# Fitting an antibody to a charged helical surface on eIF1

A surface that mixes acids, lysines and hydrophobic side chains poses a chemical problem: a binder must cover the greasy parts while compensating any polar groups it removes from water. This site on eukaryotic translation initiation factor 1 (eIF1), formed by helices and adjoining loops, presented that problem to an antibody Fv.

Target sequence: MSAIQNLQTFDPFADATKGDDRLPAGTEDYIHIRIQQRNGRKTLTTVQGIADDYDKKKLVKAFKKKFACNGTVIEHPEYGEVIQLQGDQRKNICQFLTDIELAKEEQLKVHGF

Starting antibody: VH: QVQLQESGPGLVKPSETLSLTCTVSGFSISFASVHWVRQAPGKGLEWLGVIQPDGVTKYNTPFTSRLTISVDTSKNQFSLKLSSVTAADTAVYYCARKEYSGGDHWGQGTLVTVSS VL: EIVLTQSPDFQSVTPKEKVTITCRASQSVSNYLHWYQQKPDQSPKLLIKHATTLESGIPSRFSGSGSGTDFTLTINSLEAEDAATYYCQQNNNLPYTFGQGTKLEIK

The predicted pose of the binder on its target:
Amino acid sequence: MSAIQNLQTFDPFADATKGDDRLPAGTEDYIHIRIQQRNGRKTLTTVQGIADDYDKKKLVKAFKKKFACNGTVIEHPEYGEVIQLQGDQRKNICQFLTDIELAKEEQLKVHGF
Amino acid sequence: QVQLQESGPGLVKPSETLSLTCTVSGFSISFASVHWVRQAPGKGLEWLGVIQPDGVTKYNTPFTSRLTISVDTSKNQFSLKLSSVTAADTAVYYCARKEYSGGDHWGQGTLVTVSS
Amino acid sequence: EIVLTQSPDFQSVTPKEKVTITCRASQSVSNYLHWYQQKPDQSPKLLIKHATTLESGIPSRFSGSGSGTDFTLTINSLEAEDAATYYCQQNNNLPYTFGQGTKLEIK
Repeated sequence: MSAIQNLQTFDPFADATKGDDRLPAGTEDYIHIRIQQRNGRKTLTTVQGIADDYDKKKLVKAFKKKFACNGTVIEHPEYGEVIQLQGDQRKNICQFLTDIELAKEEQLKVHGF
Repeated sequence: QVQLQESGPGLVKPSETLSLTCTVSGFSISFASVHWVRQAPGKGLEWLGVIQPDGVTKYNTPFTSRLTISVDTSKNQFSLKLSSVTAADTAVYYCARKEYSGGDHWGQGTLVTVSS
Repeated sequence: EIVLTQSPDFQSVTPKEKVTITCRASQSVSNYLHWYQQKPDQSPKLLIKHATTLESGIPSRFSGSGSGTDFTLTINSLEAEDAATYYCQQNNNLPYTFGQGTKLEIK
């Protein structure tokens, strides 16, 4: 029906993760912001690694309203809860997270810039 | 435009709970973090804590057992409660917000005096 | 906890002069050091963010420099309206902390 409903079957990490886990175990917690494009559909942005004490559903609600986009939280077998937004929201996400001081710039890893 | 206004009783008795409200307008609390900062008369600024858009709070270490910061999203209000107050808690209390693309905005402050 | 030590505590200055205020952190705060201005009976006002970035609407006579542990706020040509108390503030580590303040007066 809607192009957005394909989000449930889409793996946002299929092209972005090449075994690129350069982070030392347990010492650096990066927030990974990736862009995905799938078969002529609109670009998706994923946000992985926001600490578990944050309510990602409420954050997505804020992102959807502020960026005027669709979005959801998905469950990934390896990464847990991952935020998924319609469009290329990489710049908007980075600015939002740093402006509210949820994350520092050096805690953000933006892929595809 | 963006406004924050602190309110509450100006006088609180020792050992009681100080309760303040920060009423906001011109922005949605869903887009901002709100900080509480205080300033004792003639002294410098002291950061108390923050509440993030998702409701998560972080507190300054000396206050973790006495301080509660909360939000009522339906009223666009933030609250601060500080229990077991003493004269050392006499200060001007500020709320301040950080928002995506918004910058730094502070309320006018409200003086709370702790006195018997 | 990161202690921020400002210098001087107090300075009496003549209009049009250059003013320099320093802030030293007890350990590195990278560039997460900010400068606030507070006039009597007013709330603090952000001047400089991230050590060097001038906040929108702040006059260009204000500038910031430094990184790590040593930071400077400069007012290149002091105006009478700049009489205030100035604070540095770090948000690199919890808890966030402020310097003790520097009071500027006009001669």

In the starting model, the heavy chain lay against target Y54, K66 and I100, the light chain met target K104 and E106, and both reached target E101. Numbering is sequential along each chain. All structures and binding changes here were computed, not measured. Each mutant was made from and compared with the parent, the best design up to that point.

## Heavy F31M+S33W

Predicted engagement of the target waned with heavy F31M+S33W. In the parent's CDR-H1, F31 rested against target A62, K65 and K66, while S33 touched target I100 and hydrogen-bonded to its backbone. The mutant could not be placed reliably. Losing the flat ring or crowding the serine's space could each have been responsible.

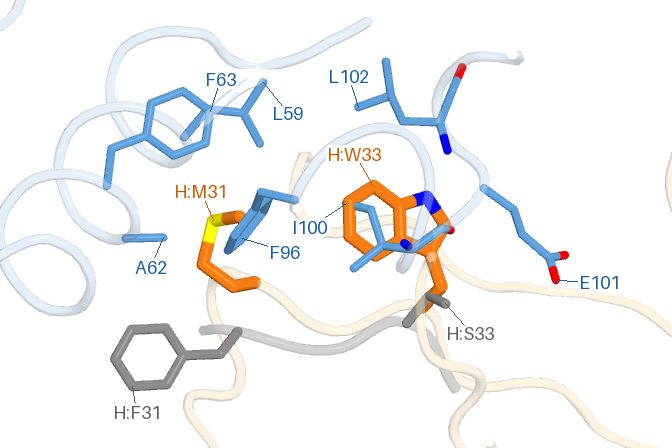
Heavy F31M+S33W is overlaid on the parent's pose near target A62, F96 and I100, with old side chains gray, new ones orange and target residues blue. The close-ups each come from a single predicted structure, whose polar contacts are dashed; the discussion ignores those that don't recur across predictions.

## Heavy E99K

Heavy E99K was tried, and modelled binding dropped. In this parent, E99 of CDR-H3 formed a salt bridge with target K66. The mutant's geometry was uncertain, but reversing the charge in that arrangement plausibly turned an attraction into a repulsion.

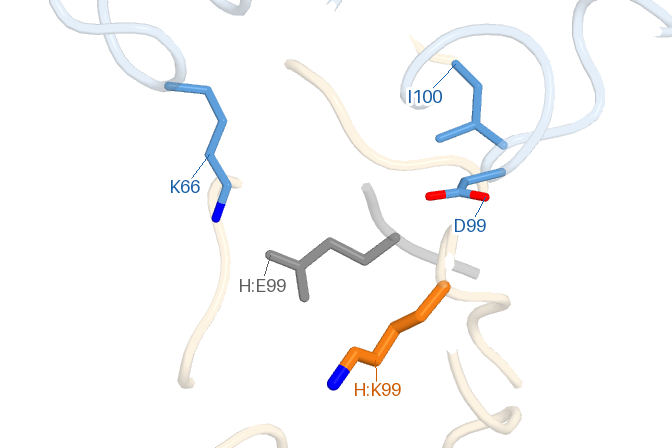
Heavy E99K is overlaid on the parent's pose near target K66, D99 and I100.

## Heavy P53A

After heavy P53A, the antibody was predicted to hold the target more loosely than the parent did. The proline, in CDR-H2, lay against target I100. No dependable pose emerged for alanine, which offers less hydrophobic surface and may also have left the loop more flexible.

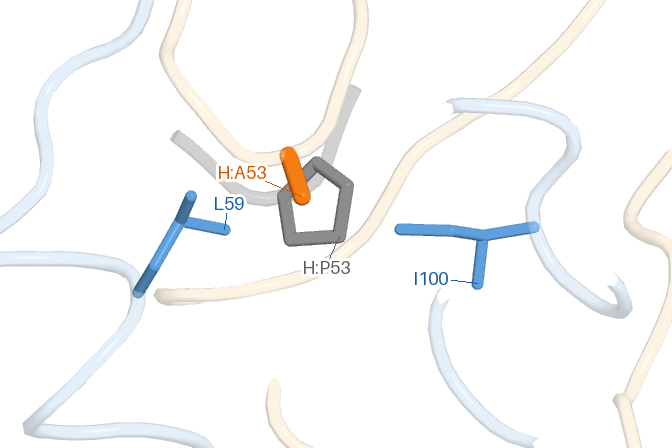
Heavy P53A is overlaid on the parent's pose beside target L59 and I100.

## Light L94F

Computed engagement intensified with light L94F, and this mutant became the parent. The CDR-L3 leucine had no consistent target contact, and phenylalanine only grazed target E101.

The larger changes lay elsewhere. Heavy H35 gained a hydrogen bond to target E101, heavy Q52 gained one to target Y54, and heavy F31 reached target F96, while heavy Y100 let go of target K66, F67 and N92. The ring may therefore have acted indirectly, by adjusting how the antibody sat on the site.

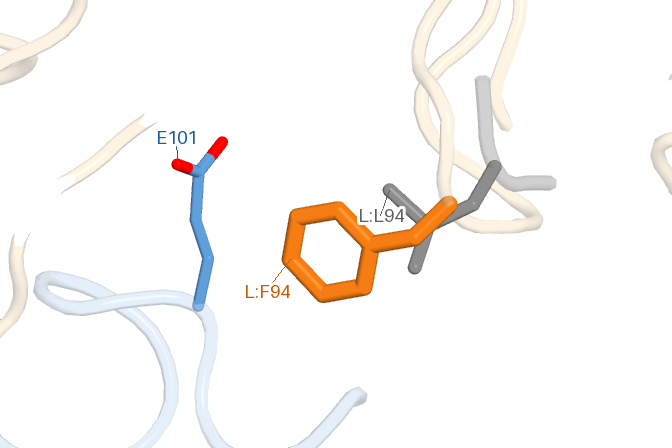
Light L94F is shown with target E101.

## Heavy A32P

With heavy A32P, predicted binding fell sharply. The CDR-H1 alanine only brushed target I100, and the mutant had no trustworthy pose, so contacts did not explain the loss. Proline restricts the backbone and may have displaced the neighbouring heavy F31 and S33.

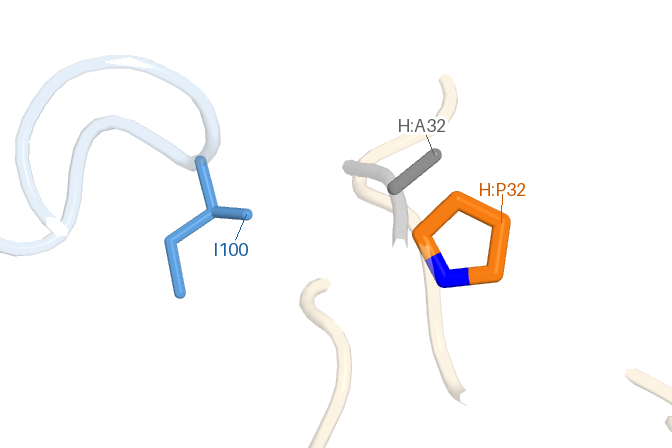
Heavy A32P is shown beside target I100.

## Light Y96L

After light Y96L, the modelled hold was looser than the parent's. This CDR-L3 tyrosine pressed against target E101 and had hydrogen-bonded to it in the starting design. Leucine's placement was unresolved, but with neither a ring nor a hydroxyl it was probably a poorer neighbour for a carboxylate.

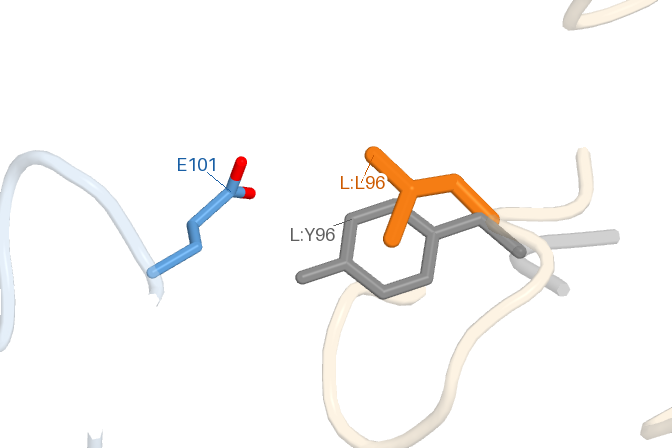
Light Y96L is shown beside target E101.

## Heavy P53Y

Predicted engagement by the heavy P53Y mutant waned greatly. Proline's contact with target I100 gave way to no clear binding arrangement. Since both a smaller and a larger residue had fared worse, the position seemed to depend on proline's compact shape or its constrained backbone.

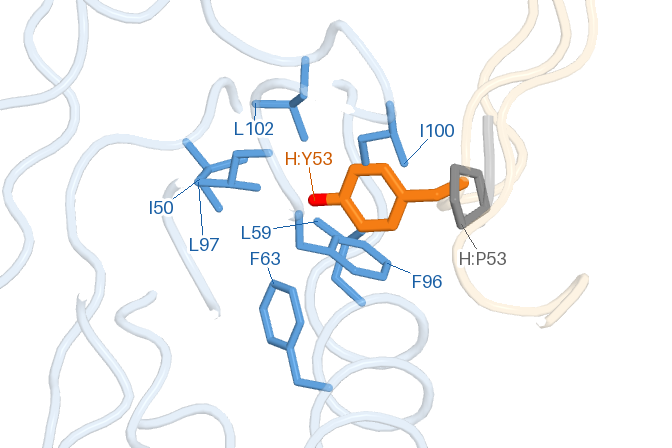
Heavy P53Y is overlaid on the parent's pose among target L59, F63, F96 and I100.

## Heavy H35K

Heavy H35K was tried, and computed binding dropped steeply. The CDR-H1 histidine hydrogen-bonded to target E101. Lysine might seem a natural partner for that acid, yet the mutant yielded no reliable complex. A long, flexible side chain may have failed to put its donor where the ring had, and its charge would be costly to bury.

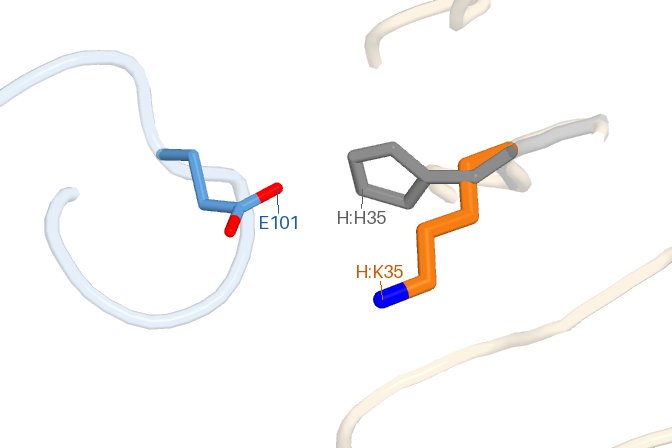
Heavy H35K is overlaid on the parent's pose near target E101.

## Light N92P

After light N92P, the antibody was expected to hold on far more loosely than the parent. The backbone of this CDR-L3 residue hydrogen-bonded to target K104. The new contacts could not be established, but proline, with its restricted angles and missing amide hydrogen, probably distorted that stretch of backbone.

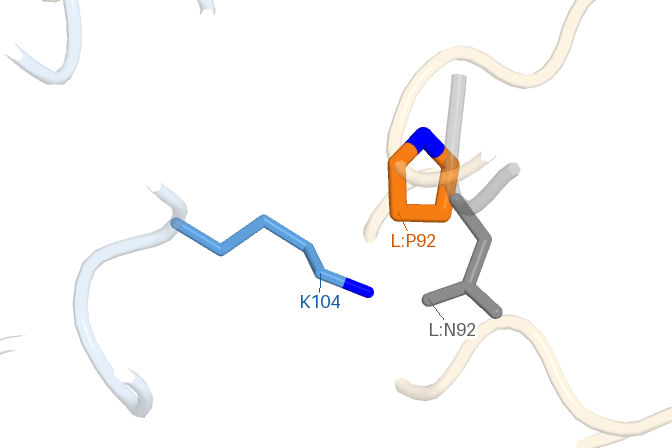
Light N92P is overlaid on the parent's pose near target K104.

## Heavy Q52R

Modelled engagement weakened severely with heavy Q52R. The CDR-H2 glutamine lay against target Y54, hydrogen-bonded to it, and also bonded to the backbone of target I100 and E101. The mutant's pose remained in doubt. Glutamine both donates and accepts hydrogen bonds, so the longer, donor-only arginine side chain likely could not reproduce this network.

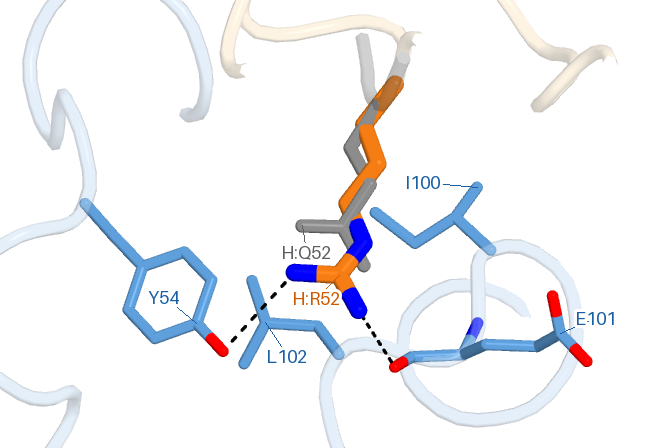
Heavy Q52R is shown with target Y54, I100, E101 and L102.

## Heavy P53W+K58I

When heavy P53W+K58I was tried, predicted binding fell far below the parent's. These CDR-H2 replacements removed both the proline against target I100 and the lysine that formed a salt bridge with target D53, and no convincing pose resulted. Tryptophan's bulk recalled heavy P53Y, but the two effects could not be separated.

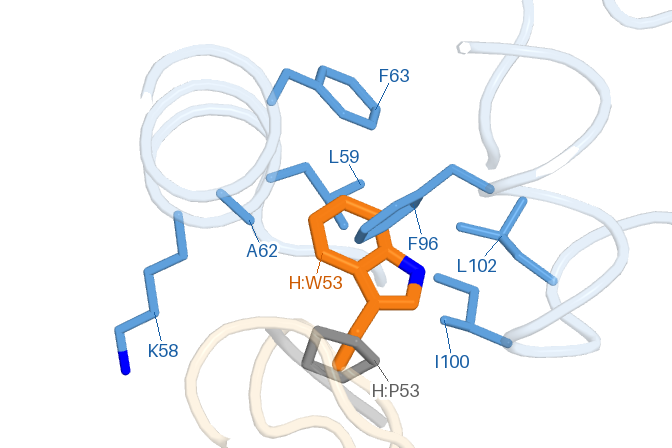
Heavy P53W is overlaid on the parent's pose among target L59, F63, F96 and I100.

## Heavy E99A+Y100F

After heavy E99A+Y100F, the computed hold was looser than the parent's. By now, heavy E99 only skimmed target D99, while heavy Y100 leaned on target Q95 and D99 and bonded to the latter through its own backbone. Neither the deleted carboxylate nor the deleted hydroxyl had an evident bonding partner, and the mutant could not be positioned, so the cause stayed unclear.

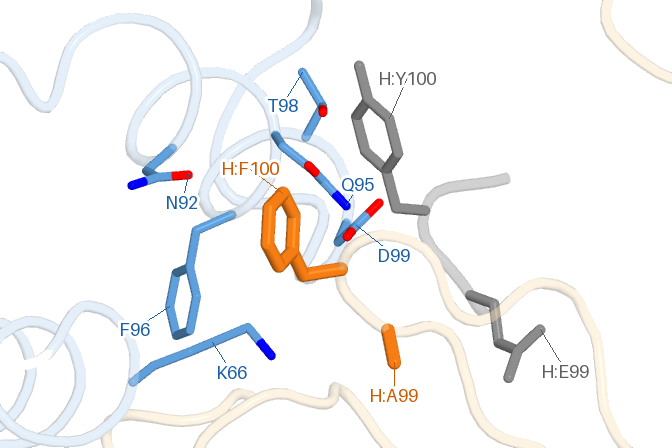
Heavy E99A+Y100F is overlaid on the parent's pose near target Q95, F96 and D99.

## Heavy V34W+D54G

Predicted engagement intensified greatly with heavy V34W+D54G, and both replacements were carried forward. Position 34 in CDR-H1 made no lasting target contact as either residue. In CDR-H2, D54 had touched target Y54, D55 and L59 and bonded to the D55 backbone. Glycine instead made a backbone-to-backbone hydrogen bond with target D55. Heavy V56 also reached target D53, and heavy E99 settled against the like-charged target D99.

Removing an acid beside target D55 may have eased repulsion and let the backbones meet, while tryptophan may have reshaped the loops from within. Neither replacement was tested alone, so neither could take the credit.

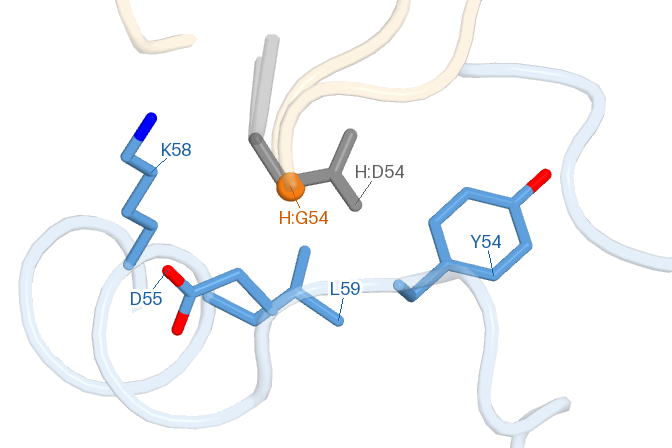
Heavy D54G is shown with target Y54, D55, K58 and L59.

## Light Y32S

Light Y32S was tried, and modelled binding declined. The CDR-L1 tyrosine spanned target K104 and E106 and hydrogen-bonded to E106, whereas serine scarcely reached K104. Keeping a hydroxyl was apparently not enough without the ring to extend it and supply packing surface.

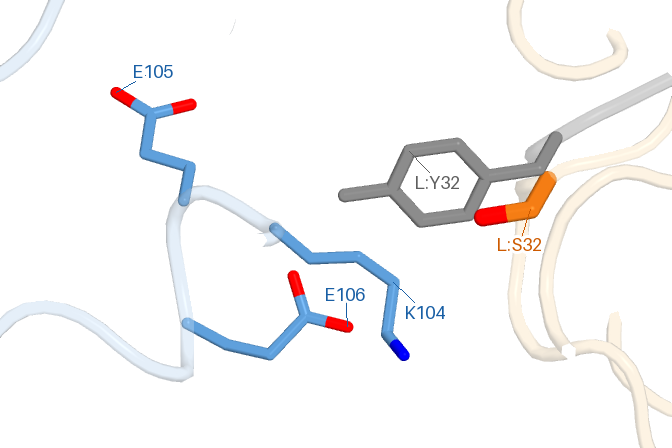
Light Y32S is shown with target K104, E105 and E106.

## Light N92I

After light N92I, the antibody was predicted to hold on about as tightly as the parent, which was retained. The backbone hydrogen bond to target K104 gave way to a glancing contact, but the backbone of light N91 picked up a bond to the same lysine. Heavy P53 lost contact with target F96, and heavy S101 lost bonds to target Q95 and D99. Set beside light N92P, this suggested that backbone geometry mattered more here than the side chain.

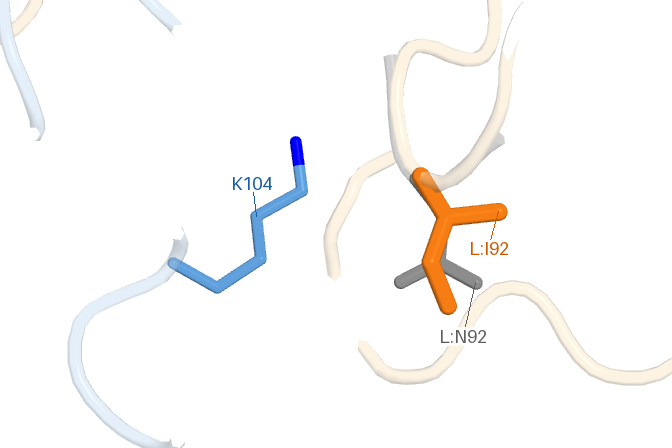
Light N92I is shown beside target K104.

## Heavy E99K in the later parent

Computed engagement intensified with heavy E99K, making this mutant the parent. The glutamate had been lying against target D99, acid beside acid, and lysine kept that contact with the opposite charge. Heavy Y100 gained a backbone-to-backbone bond with target T98 and a contact with target A103. Heavy S33 switched its hydrogen bond from the target I100 backbone to target E101, while heavy F31 and P53 lost contact with target A62 and F96, respectively.

The same replacement had lowered predicted binding when the glutamate paired with target K66. Its changed neighbour probably explained the reversal: lysine now relieved a repulsion, although no new salt bridge appeared.

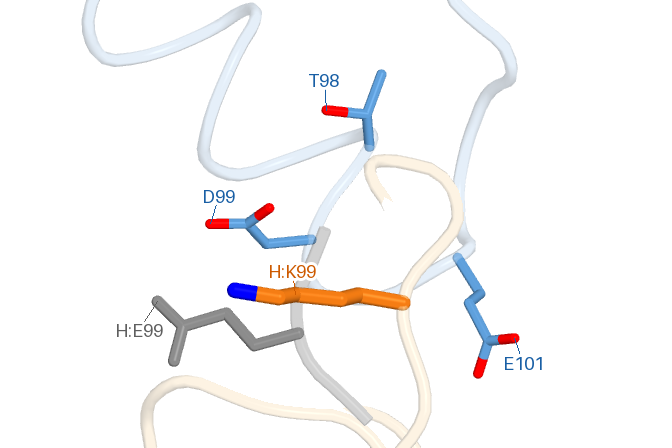
Heavy E99K is shown with target T98, D99 and E101.

## Heavy G54L

With heavy G54L, predicted binding dropped sharply. Leucine touched target Y54, K58 and L59, but glycine's backbone bond to target D55 disappeared. So did the contact of heavy V56 with target D53 and the bond from heavy S101 to target D99. As with the earlier aspartate, a side chain here seemed to hinder the backbone pairing, and added packing did not compensate.

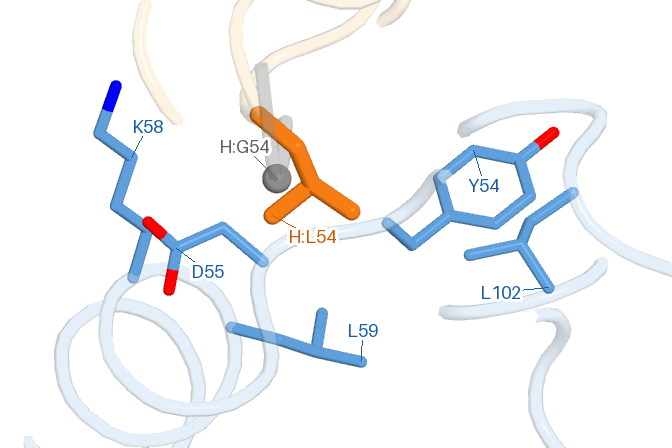
Heavy G54L is shown with target Y54, D55, K58 and L59.

## The resulting antibody

The best design combined heavy V34W+D54G+E99K with light L94F. It was predicted to bind far better than the starting antibody, and its interface was modelled with confidence.

Final antibody: VH: QVQLQESGPGLVKPSETLSLTCTVSGFSISFASWHWVRQAPGKGLEWLGVIQPGGVTKYNTPFTSRLTISVDTSKNQFSLKLSSVTAADTAVYYCARKKYSGGDHWGQGTLVTVSS VL: EIVLTQSPDFQSVTPKEKVTITCRASQSVSNYLHWYQQKPDQSPKLLIKHATTLESGIPSRFSGSGSGTDFTLTINSLEAEDAATYYCQQNNNFPYTFGQGTKLEIK

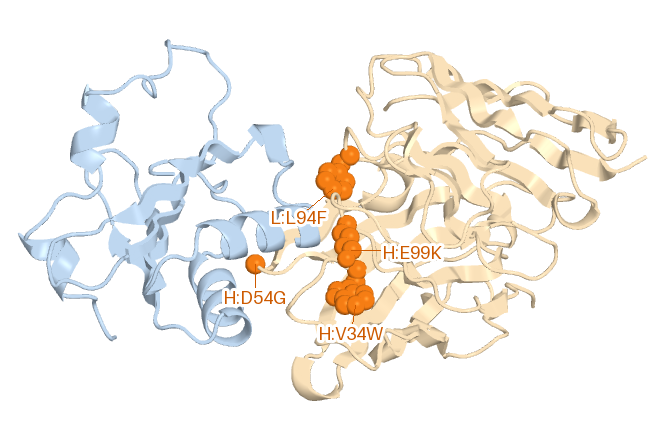
The whole final complex is shown with the target pale blue, the antibody pale orange and the side chains that differ from the start as orange spheres.

## What the predictions favored

The predictions favored well-placed hydrogen-bond donors around target E101, supplied by heavy S33, heavy H35 and light Y96. The amide of heavy Q52 tied the backbone of that region to target Y54. Packing came from a compact proline at heavy 53 against target I100, from heavy V56 against target D53 and Y54, and from three aromatics. Heavy F31 covered target K65, K66 and F96, heavy Y100 covered target T98, E101, A103 and K104, and light Y32 covered target K104 and E106.

Near the target's other acids, the preferred arrangement had glycine at heavy 54, pairing backbones with target D55, and heavy S101 bonding to target D99. Lysine suited heavy 99 once that position faced target D99 instead of K66. Phenylalanine at light 94 appeared to help indirectly, while the separate contribution of heavy W34 remained unknown.

The predictions disfavored proline at heavy 32 or light 92, long cations at heavy 35 or 52, a smaller or bulkier residue at heavy 53, leucine at heavy 54, and loss of the tyrosine at light 32 or 96. Overall, they favored loops able to approach the target backbone closely, with each charge matched to the neighbour it faced in the current pose.